# Fitting an antibody to the RRM domain of SCAF4

The surface this antibody covers is a patchwork of two helices, a short strand and the loops beside them, with acidic side chains scattered across it. It belongs to the RNA recognition motif (RRM) of human SR-related and CTD-associated factor 4, or SCAF4.

Target sequence: TTLWVGQLDKRTTQQDVASLLEEFGPIESINMIPPRGCAYIVMVHRQDAYRALQKLSRGNYKVNQKSIKIAWALN

Starting antibody Fv: VH: QVQLVQSGAEVKKPGASVKVSCKAFGYTSEKTDMHWVRQAPGQGLEWVGWIGGFSGKANYAQKFQGRVTMTRDTSISTAYMELSRLRSDDTAVYYCARLISGDGLRFIWGQGTMVTVSS VL: DIQMTQSPSSVSASVGDRVTIACRASESVDDRLNWYQQRPGKAPQLLIYAASNLKSGVPSRFSGSGSGTDFTLTINSLQPEDFATYYCQQDFSRRLTFGGGTKLEIK

Co-folded model of the target and the binder:
């Protein structure tokens, strides 16, 4: 199950997105989409993705001083 | 098959620092986290910290905060743990461990590095 | 951090016996519980991952069960090579924690 993180500042790097999610578990892949200000992340464990979504969707989390959104990818 | 090979044993005096290396061989991604765990003689296993595979950022157990630094050099597939202001109770075998994805999520371990701190 | 409490700290048993070792987590770790065997002078070796899955090459006399906070390692029909120290370890959190160990000694 793939996570989508959006509203990324144009300076946001893969390492910045990784720092947000690595606390919840190991990451399989990160696909940065700079023109759209978003990234797709696959966690190694499905349950880590679920926990990340639950926690990060409830707070006012920021990356590079910009509030982010997180959701399940719909593609 | 993935293998982790650590640097050799070290003997240090109290107050010194030690830097242990852990080189990965095989088809492993530098993007996978590296953990460090130690075991004092006759004691249990104690987690020291980890360095993130994607971020390159380290996170340490509270006990070691301020004395340990974890780094990596992805160009040579090597992770490092440096422990400073050594005390006699830092005498232990230090292991690196890396998470391998595939047939279940499993840690593989290096062979261990004995660090002896004595005056 | 998630505290792992392992019991008993030691057990004395005979070849052929059935031994059960318990591990309790201070909060749920789902099924993210691993068991290691460590022989004197050797690195720990993985026996069981994700609570109940035997690592390839591990004899079937080893089994694991549990989820959430309470986990059990069972060794059926002990063999001489099974006398070692056993550790549980959670990887639910990136901040790994280990049980205190259970030393299995020959009676």
């Amino acid at each position: 199950t793939t996570l989508w993180v959006g509203q990324l500042d144009k300076r946001t790097t893969q390492q910045d997105v990784a720092s947000l999610l690595e606390e919840f578990g190991p990451i399989e892949s990160i696909n940065m989409i700079p023109p759209r200000g978003c990234a797709y992340i696959v966690m190694v464990h499905r349950q880590d993705a679920y926990r990340a979504l639950q926690k990060l969707s409830r707070g006012n989390y920021k990356v590079n001083q910009k509030s982010i959104k997180i959701a399940w990818a719909l593609n | 098959q993935v293998q982790l090979v650590q640097s050799g044993a070290e003997v240090k005096k109290p107050g010194a620092s030690v830097k242990v290396s852990c080189k990965a061989f095989g088809y492993t991604s530098e993007k996978t986290d590296m953990h460090w765990v130690r075991q004092a003689p006759g004691q249990g296993l104690e987690w020291v910290g980890w360095i993130g595979g994607f971020s390159g950022k380290a996170n340490y157990a509270q006990k070691f905060q301020g004395r340990v630094t974890m780094t990596r050099d992805t160009s040579i597939s090597t992770a490092y743990m440096e422990l400073s202001r050594l005390r006699s109770d830092d005498t232990a075998v230090y292991y690196c461990a890396r998470l391998i994805s595939g047939d279940g999520l499993r840690f593989i371990w290096g062979q261990g590095t004995m660090v002896t701190v004595s005056s | 951090d998630i505290q792992m409490t392992q019991s008993p700290s030691s057990v004395s048993a005979s070849v052929g016996d059935r031994v059960t070792i318990a591990c309790r987590a201070s909060e749920s770790v789902d099924d993210r519980l691993n068991w290691y065997q460590q022989r004197p002078g050797k690195a720990p070796q993985l026996l069981i991952y994700a609570a109940s899955n035997l690592k390839s090459g591990v004899p079937s006399r080893f089994s694991g069960s549990g989820s959430g906070t309470d986990f059990t390692l069972t060794i059926n029909s002990l063999q001489p090579e099974d006398f070692a120290t056993y550790y549980c370890q959670q990887d639910f959190s990136r901040r790994l924690t280990f049980g205190g160990g259970t030393k299995l000694e020959i009676k």

Antibody residues are marked VH or VL and numbered sequentially along each chain, without a standard antibody scheme. Every structure and binding effect here is computed, and none has been tested at the bench. Each mutant is built on, and compared with, the best design so far, called the working design.

## CDR-H2 and the target's strand

The VH Phe54Met variant is predicted to associate far less readily than the starting design. The phenylalanine ring lies against target Gln14 and the whole stretch from Ile27 to Ile30, while its backbone hydrogen-bonds to target Glu22. The mutant cannot be placed reliably, but a flexible methionine probably makes a poor substitute for that broad, rigid ring. Phenylalanine stays.

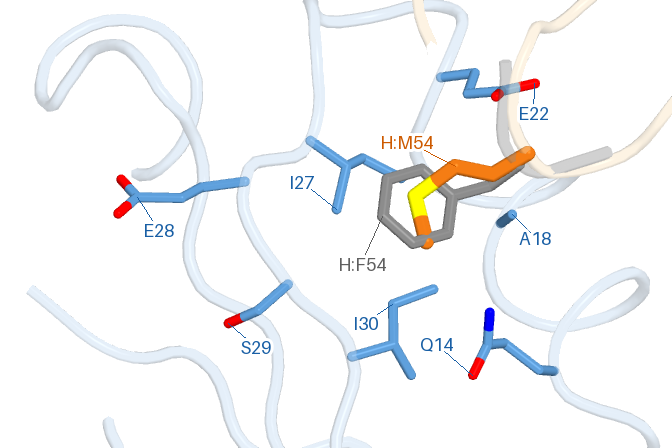
VH Phe54Met, with the old side chain gray, the new one orange, and target residues including Gln14, Glu22 and Ile27 to Ile30 blue. The close-ups each come from a single predicted structure, whose polar contacts are dashed; a bond that most other predictions lack is treated as absent in the text.

## The CDR3 loops

When VH Ser101Pro + VL Arg94Leu is introduced, predicted binding declines. VH Ser101 only grazes target Glu28 and Val44, while VL Arg94 rests on target Gly25 and Pro26. Proline may constrain CDR-H3, and leucine gives up arginine's reach and charge, but with no dependable model of the complex the cause remains open. Neither is kept.

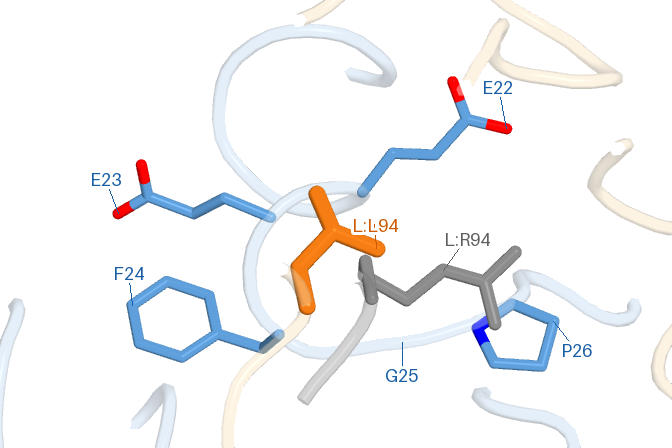
VL Arg94Leu beside target residues Glu22 to Pro26.

Computed for VH Thr32Val + VH Ser101Arg + VL Asp91Glu: tighter binding. Where serine hardly reached, VH Arg101 forms a salt bridge with target Glu28 and a hydrogen bond to the backbone of target Val44. VL Glu91 now brushes target His45, and VH position 32 has no lasting contact before or after. The new charge pair is an attractive explanation, though it is not tested alone. All three mutations enter the working design.

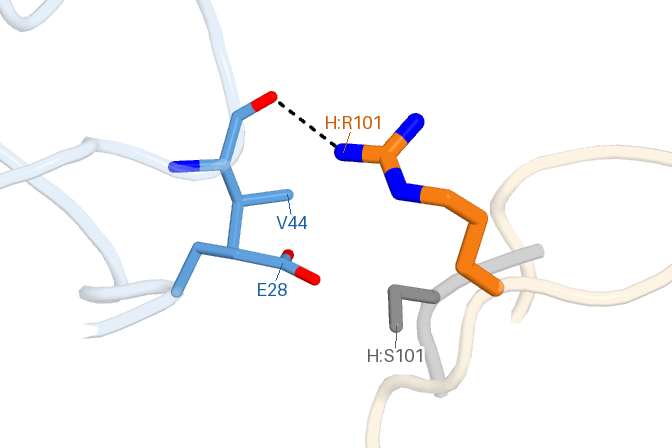
VH Ser101Arg with target Glu28 and Val44.

The VH Arg106Tyr variant is expected to associate more readily than the working design, and it is carried forward. Neither side chain keeps a hold on the target, so the contacts do not explain the gain.

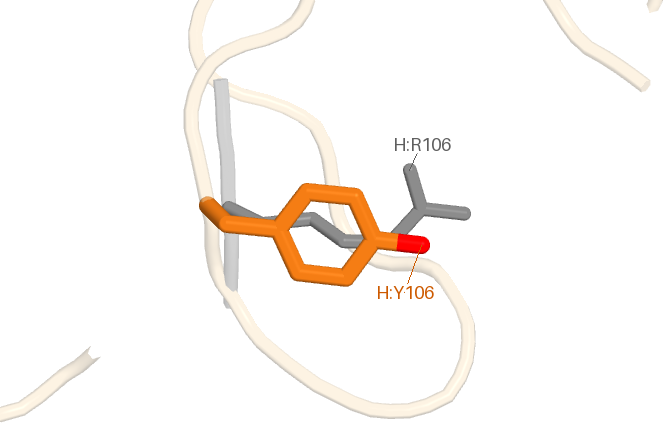
VH Arg106Tyr, with no target residue near enough to draw.

## CDR-L3 and CDR-H1

When VL Arg94Asn goes into the working design, modeled binding weakens. By now the arginine hydrogen-bonds to the backbone of target Glu22 and lies along target Glu23, Gly25 and Pro26. Asparagine preserves all of this except the contact with Glu23, which suggests that a long, positive side chain suits this acidic helix end. Arginine stays.

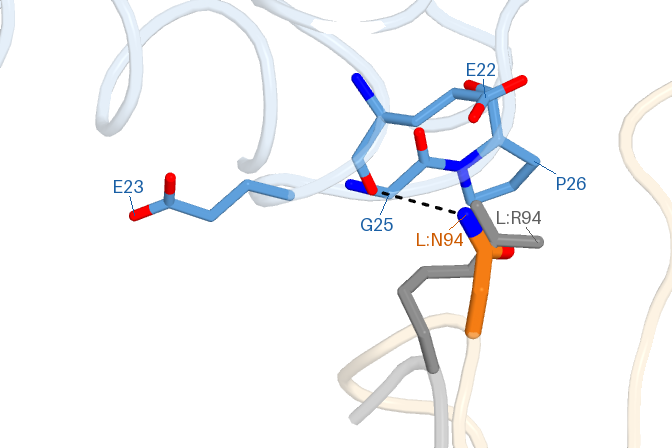
VL Arg94Asn with target Glu22, Glu23, Gly25 and Pro26.

For VH Glu30Ile + VL Arg94Asn, the calculation gives much weaker binding. This time the asparagine merely skims target Glu22 and Glu23, without the backbone bond or the loop packing. VH Ser55 gains a backbone hydrogen bond to target Glu22, but VH Asp33 also comes close to that glutamate, acid against acid. VH position 30 makes no regular contact in either form, leaving its role unclear. The pair is dropped.

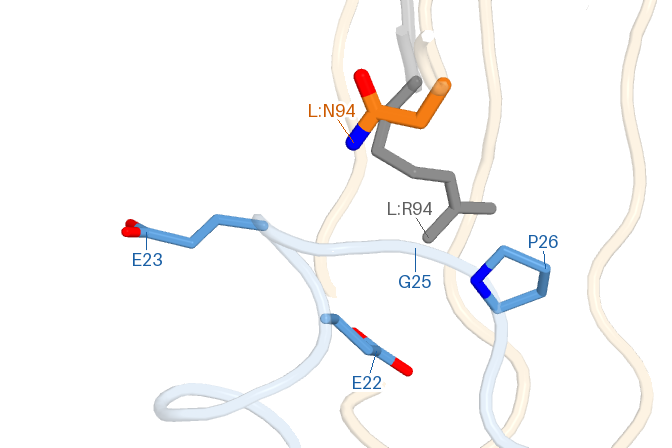
VL Arg94Asn in the double mutant, with target Glu22, Glu23, Gly25 and Pro26.

The VH Glu30Ile + VH Phe107Trp + VL Phe92Gly variant is predicted to associate about as readily as the working design. Glycine removes the packing of VL Phe92 against target Arg51, the isoleucine just reaches target Glu28 and Val44, and VH position 107 stays out of contact. These effects may be small or may cancel, and the working design is unchanged.

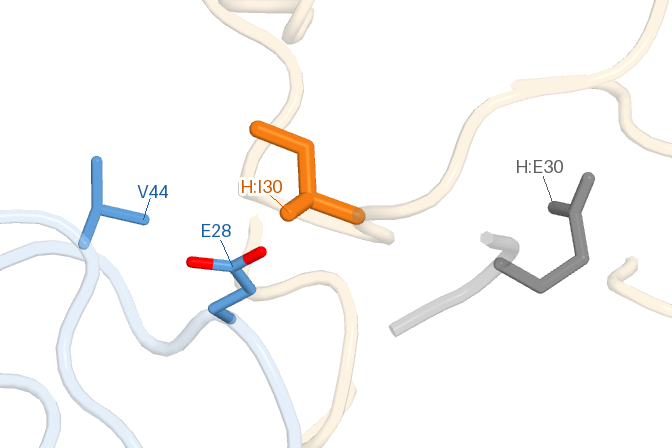
VH Glu30Ile near target Glu28 and Val44, with the old binder laid onto the new pose.

When VH Glu30Ile is introduced alone, predicted binding holds roughly steady. Neither residue engages the target consistently, and the mutation is not adopted. The large loss seen when it accompanies VL Arg94Asn therefore seems to come from the asparagine, made worse by the combination.

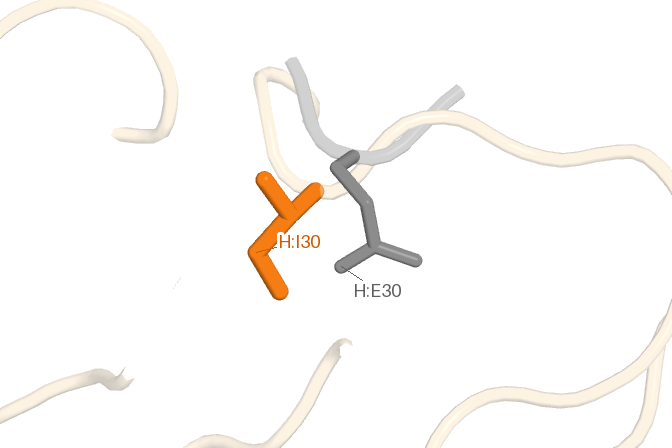
VH Glu30Ile, with no target residue within drawing distance.

## Along the target's helices

Computed for VH Ser55Tyr: far weaker binding. The serine hydrogen-bonds to target Glu22, whereas tyrosine leans on target Gln15. VH Trp50 also loses its packing against that glutamate. New contacts appear, including a salt bridge from VH Lys57 to target Glu22, but apparently do not compensate. Tyrosine likely holds its hydroxyl too far out to replace serine's, and it is rejected.

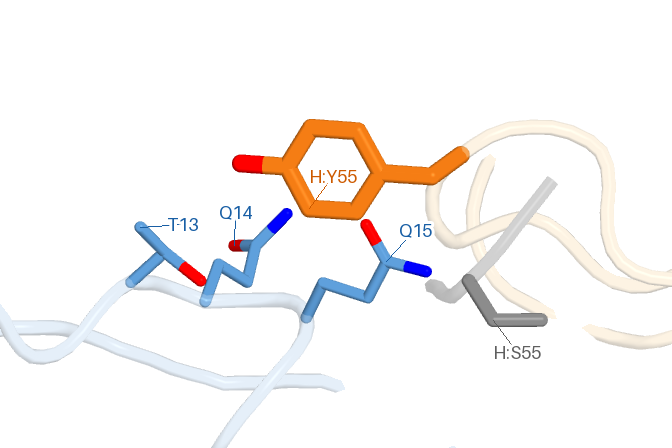
VH Ser55Tyr with target Thr13, Gln14 and Gln15, the old binder overlaid on the new pose.

The VL Asp31Ser + VL Arg32Tyr + VL Phe92Met variant is expected to associate far less readily, and it is set aside. In the working design, VL Arg32 sits against target His45 and forms a salt bridge with target Asp48, despite the nearby positive charge of target Arg51. VL Phe92 rests on Arg51 itself, and VL Asp31 has no stable contact. The mutant yields no trustworthy pose, but tyrosine cannot supply the salt bridge, a plausible part of the loss.

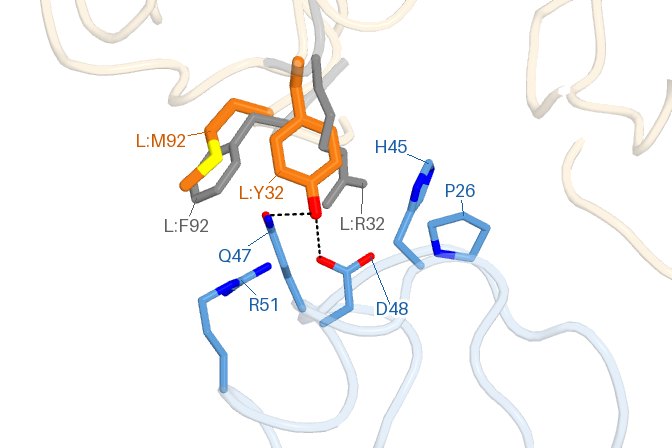
VL Arg32Tyr + VL Phe92Met with target Pro26, His45, Gln47, Asp48 and Arg51.

When VH Ser55Gly is introduced, modeled binding declines. Glycine trades the hydrogen bond to target Glu22 for a backbone bond to target Gln15. As with tyrosine, VH Lys57 gains a salt bridge to the glutamate while VH Trp50 loses its packing there. VH Phe54 and VL Arg94 also give up part of their grip. Since both a larger and a smaller residue fare worse, serine's short reach and hydroxyl appear to fit this site, and it stays.

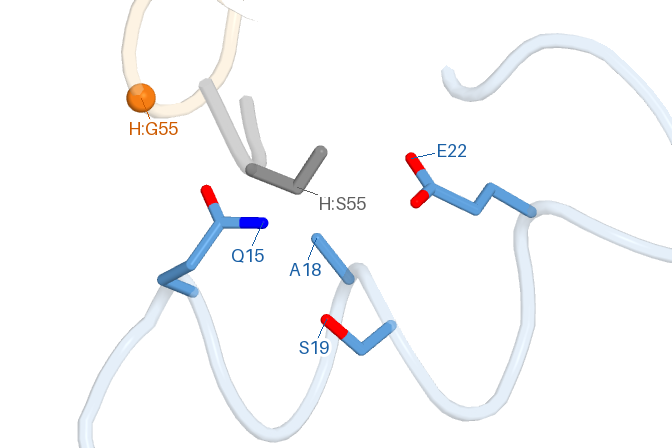
VH Ser55Gly with target Gln15, Ala18, Ser19 and Glu22.

## Around the target's Pro26 loop

The prediction for VH Asp33Phe + VL Arg32Leu is much weaker binding. Phenylalanine settles against target Pro26, which aspartate only brushed, while leucine keeps the contact with target His45 but loses the salt bridge to target Asp48. CDR-H2 gains backbone bonds to target Glu22, yet VL Arg94 leaves target Gly25 and Pro26, and VL Phe92 leaves target Arg51. The light chain's looser hold may outweigh the gains, and neither mutation is kept.

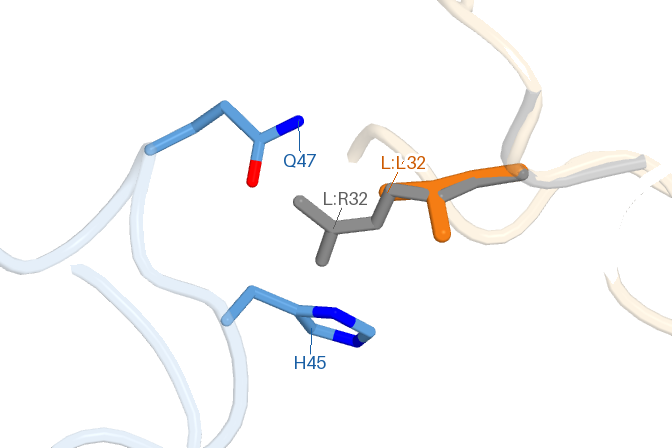
VL Arg32Leu with target His45 and Gln47, the old binder overlaid on the new pose.

The VH Asp33Pro + VH Ala58Pro variant is predicted to associate far less readily. VH Pro33 meets target Pro26 more fully than aspartate does, while VH position 58 remains out of contact. CDR-H2 again gains backbone bonds to target Glu22, but VH Trp50 and VL Arg94 lose their interactions with it, and VL Phe92 comes off target Arg51. Proline restricts the backbone, so either substitution could distort the binding loops. Both are discarded.

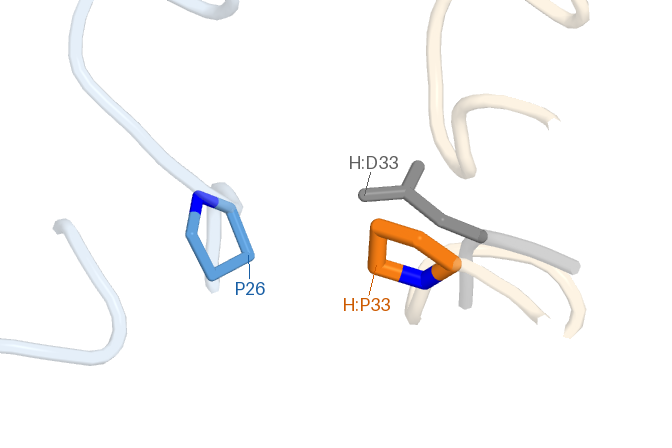
VH Asp33Pro beside target Pro26.

## The heavy-chain loops along the strand

When VH Lys31Asn + VH Arg101Tyr + VL Glu91Asp is introduced, predicted binding falls sharply. Tyrosine only grazes target Glu28, where arginine made a salt bridge. The shorter VL Asp91 loses a faint contact with target His45, and VH position 31 shifts its light touch from target Gln14 to Ile27. VH Leu105 gains packing against target His45. The missing charge pair is a likely contributor to the loss, and the set is rejected.

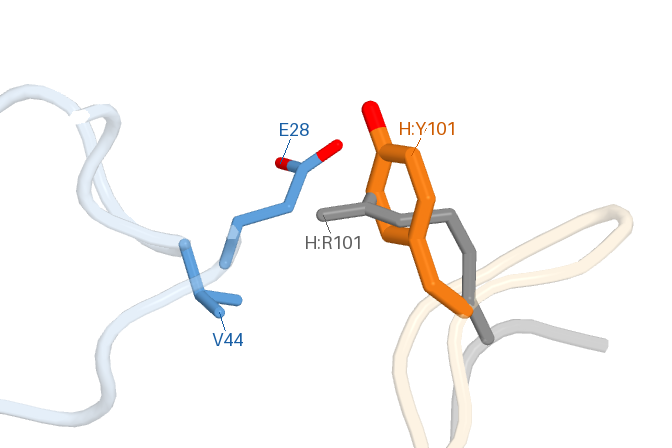
VH Arg101Tyr with target Glu28 and Val44.

Computed for VH Lys31Asn + VH Ile100Thr: tighter binding, so both join the working design. The asparagine again swaps a glancing contact with target Gln14 for one with Ile27, and VH position 100 has no persistent contact either way. That offers little explanation for the gain. It does show that VH Asn31 can be accommodated, pointing to the other two mutations as the trouble in the previous mutant.

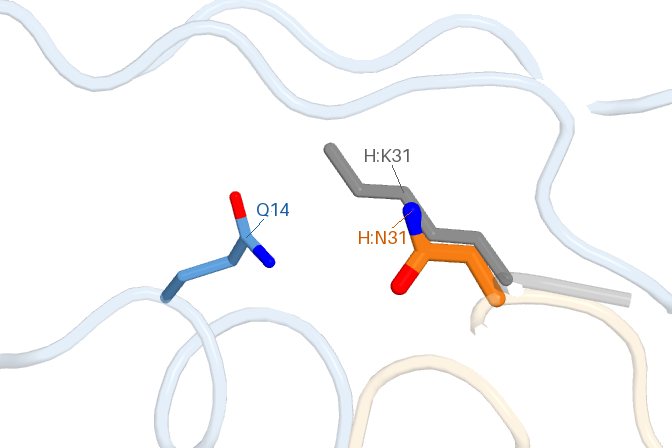
VH Lys31Asn with target Gln14.

The VH Phe54Ile + VH Ser55Asn + VL Asp30Asn variant is expected to associate far less readily, and it is not kept. Isoleucine retains only target Ile27 and Ile30 from the ring's footprint. The hydrogen bond from VH Ser55 to target Glu22 disappears, as does the salt bridge from VL Asp30 to target Arg51. The antibody also sits differently, so no single mutation can take the blame.

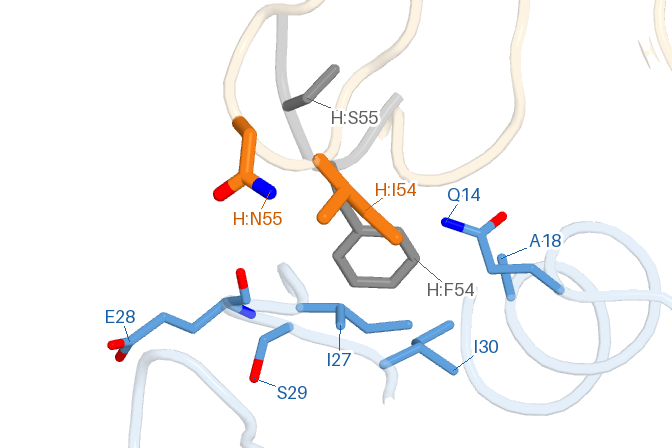
VH Phe54Ile + VH Ser55Asn with target Gln14, Ala18 and Ile27 to Ile30, the old binder overlaid on the new pose.

## The whole interface

The best design carries VH Lys31Asn + VH Thr32Val + VH Ile100Thr + VH Ser101Arg + VH Arg106Tyr + VL Asp91Glu. Its predicted binding is far better than the starting design's, and its interface is modeled with confidence.

Final sequence: VH: QVQLVQSGAEVKKPGASVKVSCKAFGYTSENVDMHWVRQAPGQGLEWVGWIGGFSGKANYAQKFQGRVTMTRDTSISTAYMELSRLRSDDTAVYYCARLTRGDGLYFIWGQGTMVTVSS VL: DIQMTQSPSSVSASVGDRVTIACRASESVDDRLNWYQQRPGKAPQLLIYAASNLKSGVPSRFSGSGSGTDFTLTINSLQPEDFATYYCQQEFSRRLTFGGGTKLEIK

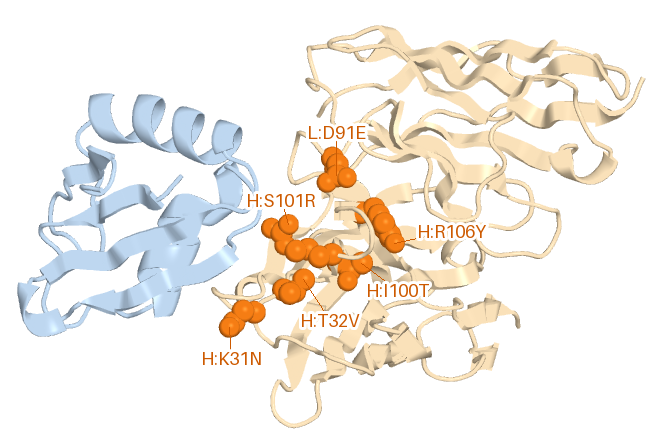
The final complex, with the target pale blue, the binder pale orange and side chains that differ from the start as orange spheres.

On the heavy chain, the predictions favor a broad aromatic ring at VH 54, spanning target Gln14 and Ile27 to Ile30. They prefer serine at VH 55, bonding to target Glu22 alongside VH Trp50, and arginine at VH 101, facing target Glu28. VH Leu99 and VH Leu105, never varied, add hydrophobic packing against target Pro26 and Val44.

On the light chain, they favor arginine at VL 94, reaching from target Glu22 to Pro26. They also support keeping VL Arg32 opposite target Asp48 and VL Asp30 opposite target Arg51, although these, like VH Arg101, are only tested in combinations. Positions outside the contact surface can matter too, as tyrosine at VH 106 shows.

The predictions argue against aliphatic replacements for the VH 54 ring, against enlarging or removing the VH 55 side chain, and against neutralizing the charge pairs. Mutants that add prolines in or beside the heavy-chain loops also fare poorly, as do those that gain packing on target Pro26 while giving up established contacts elsewhere.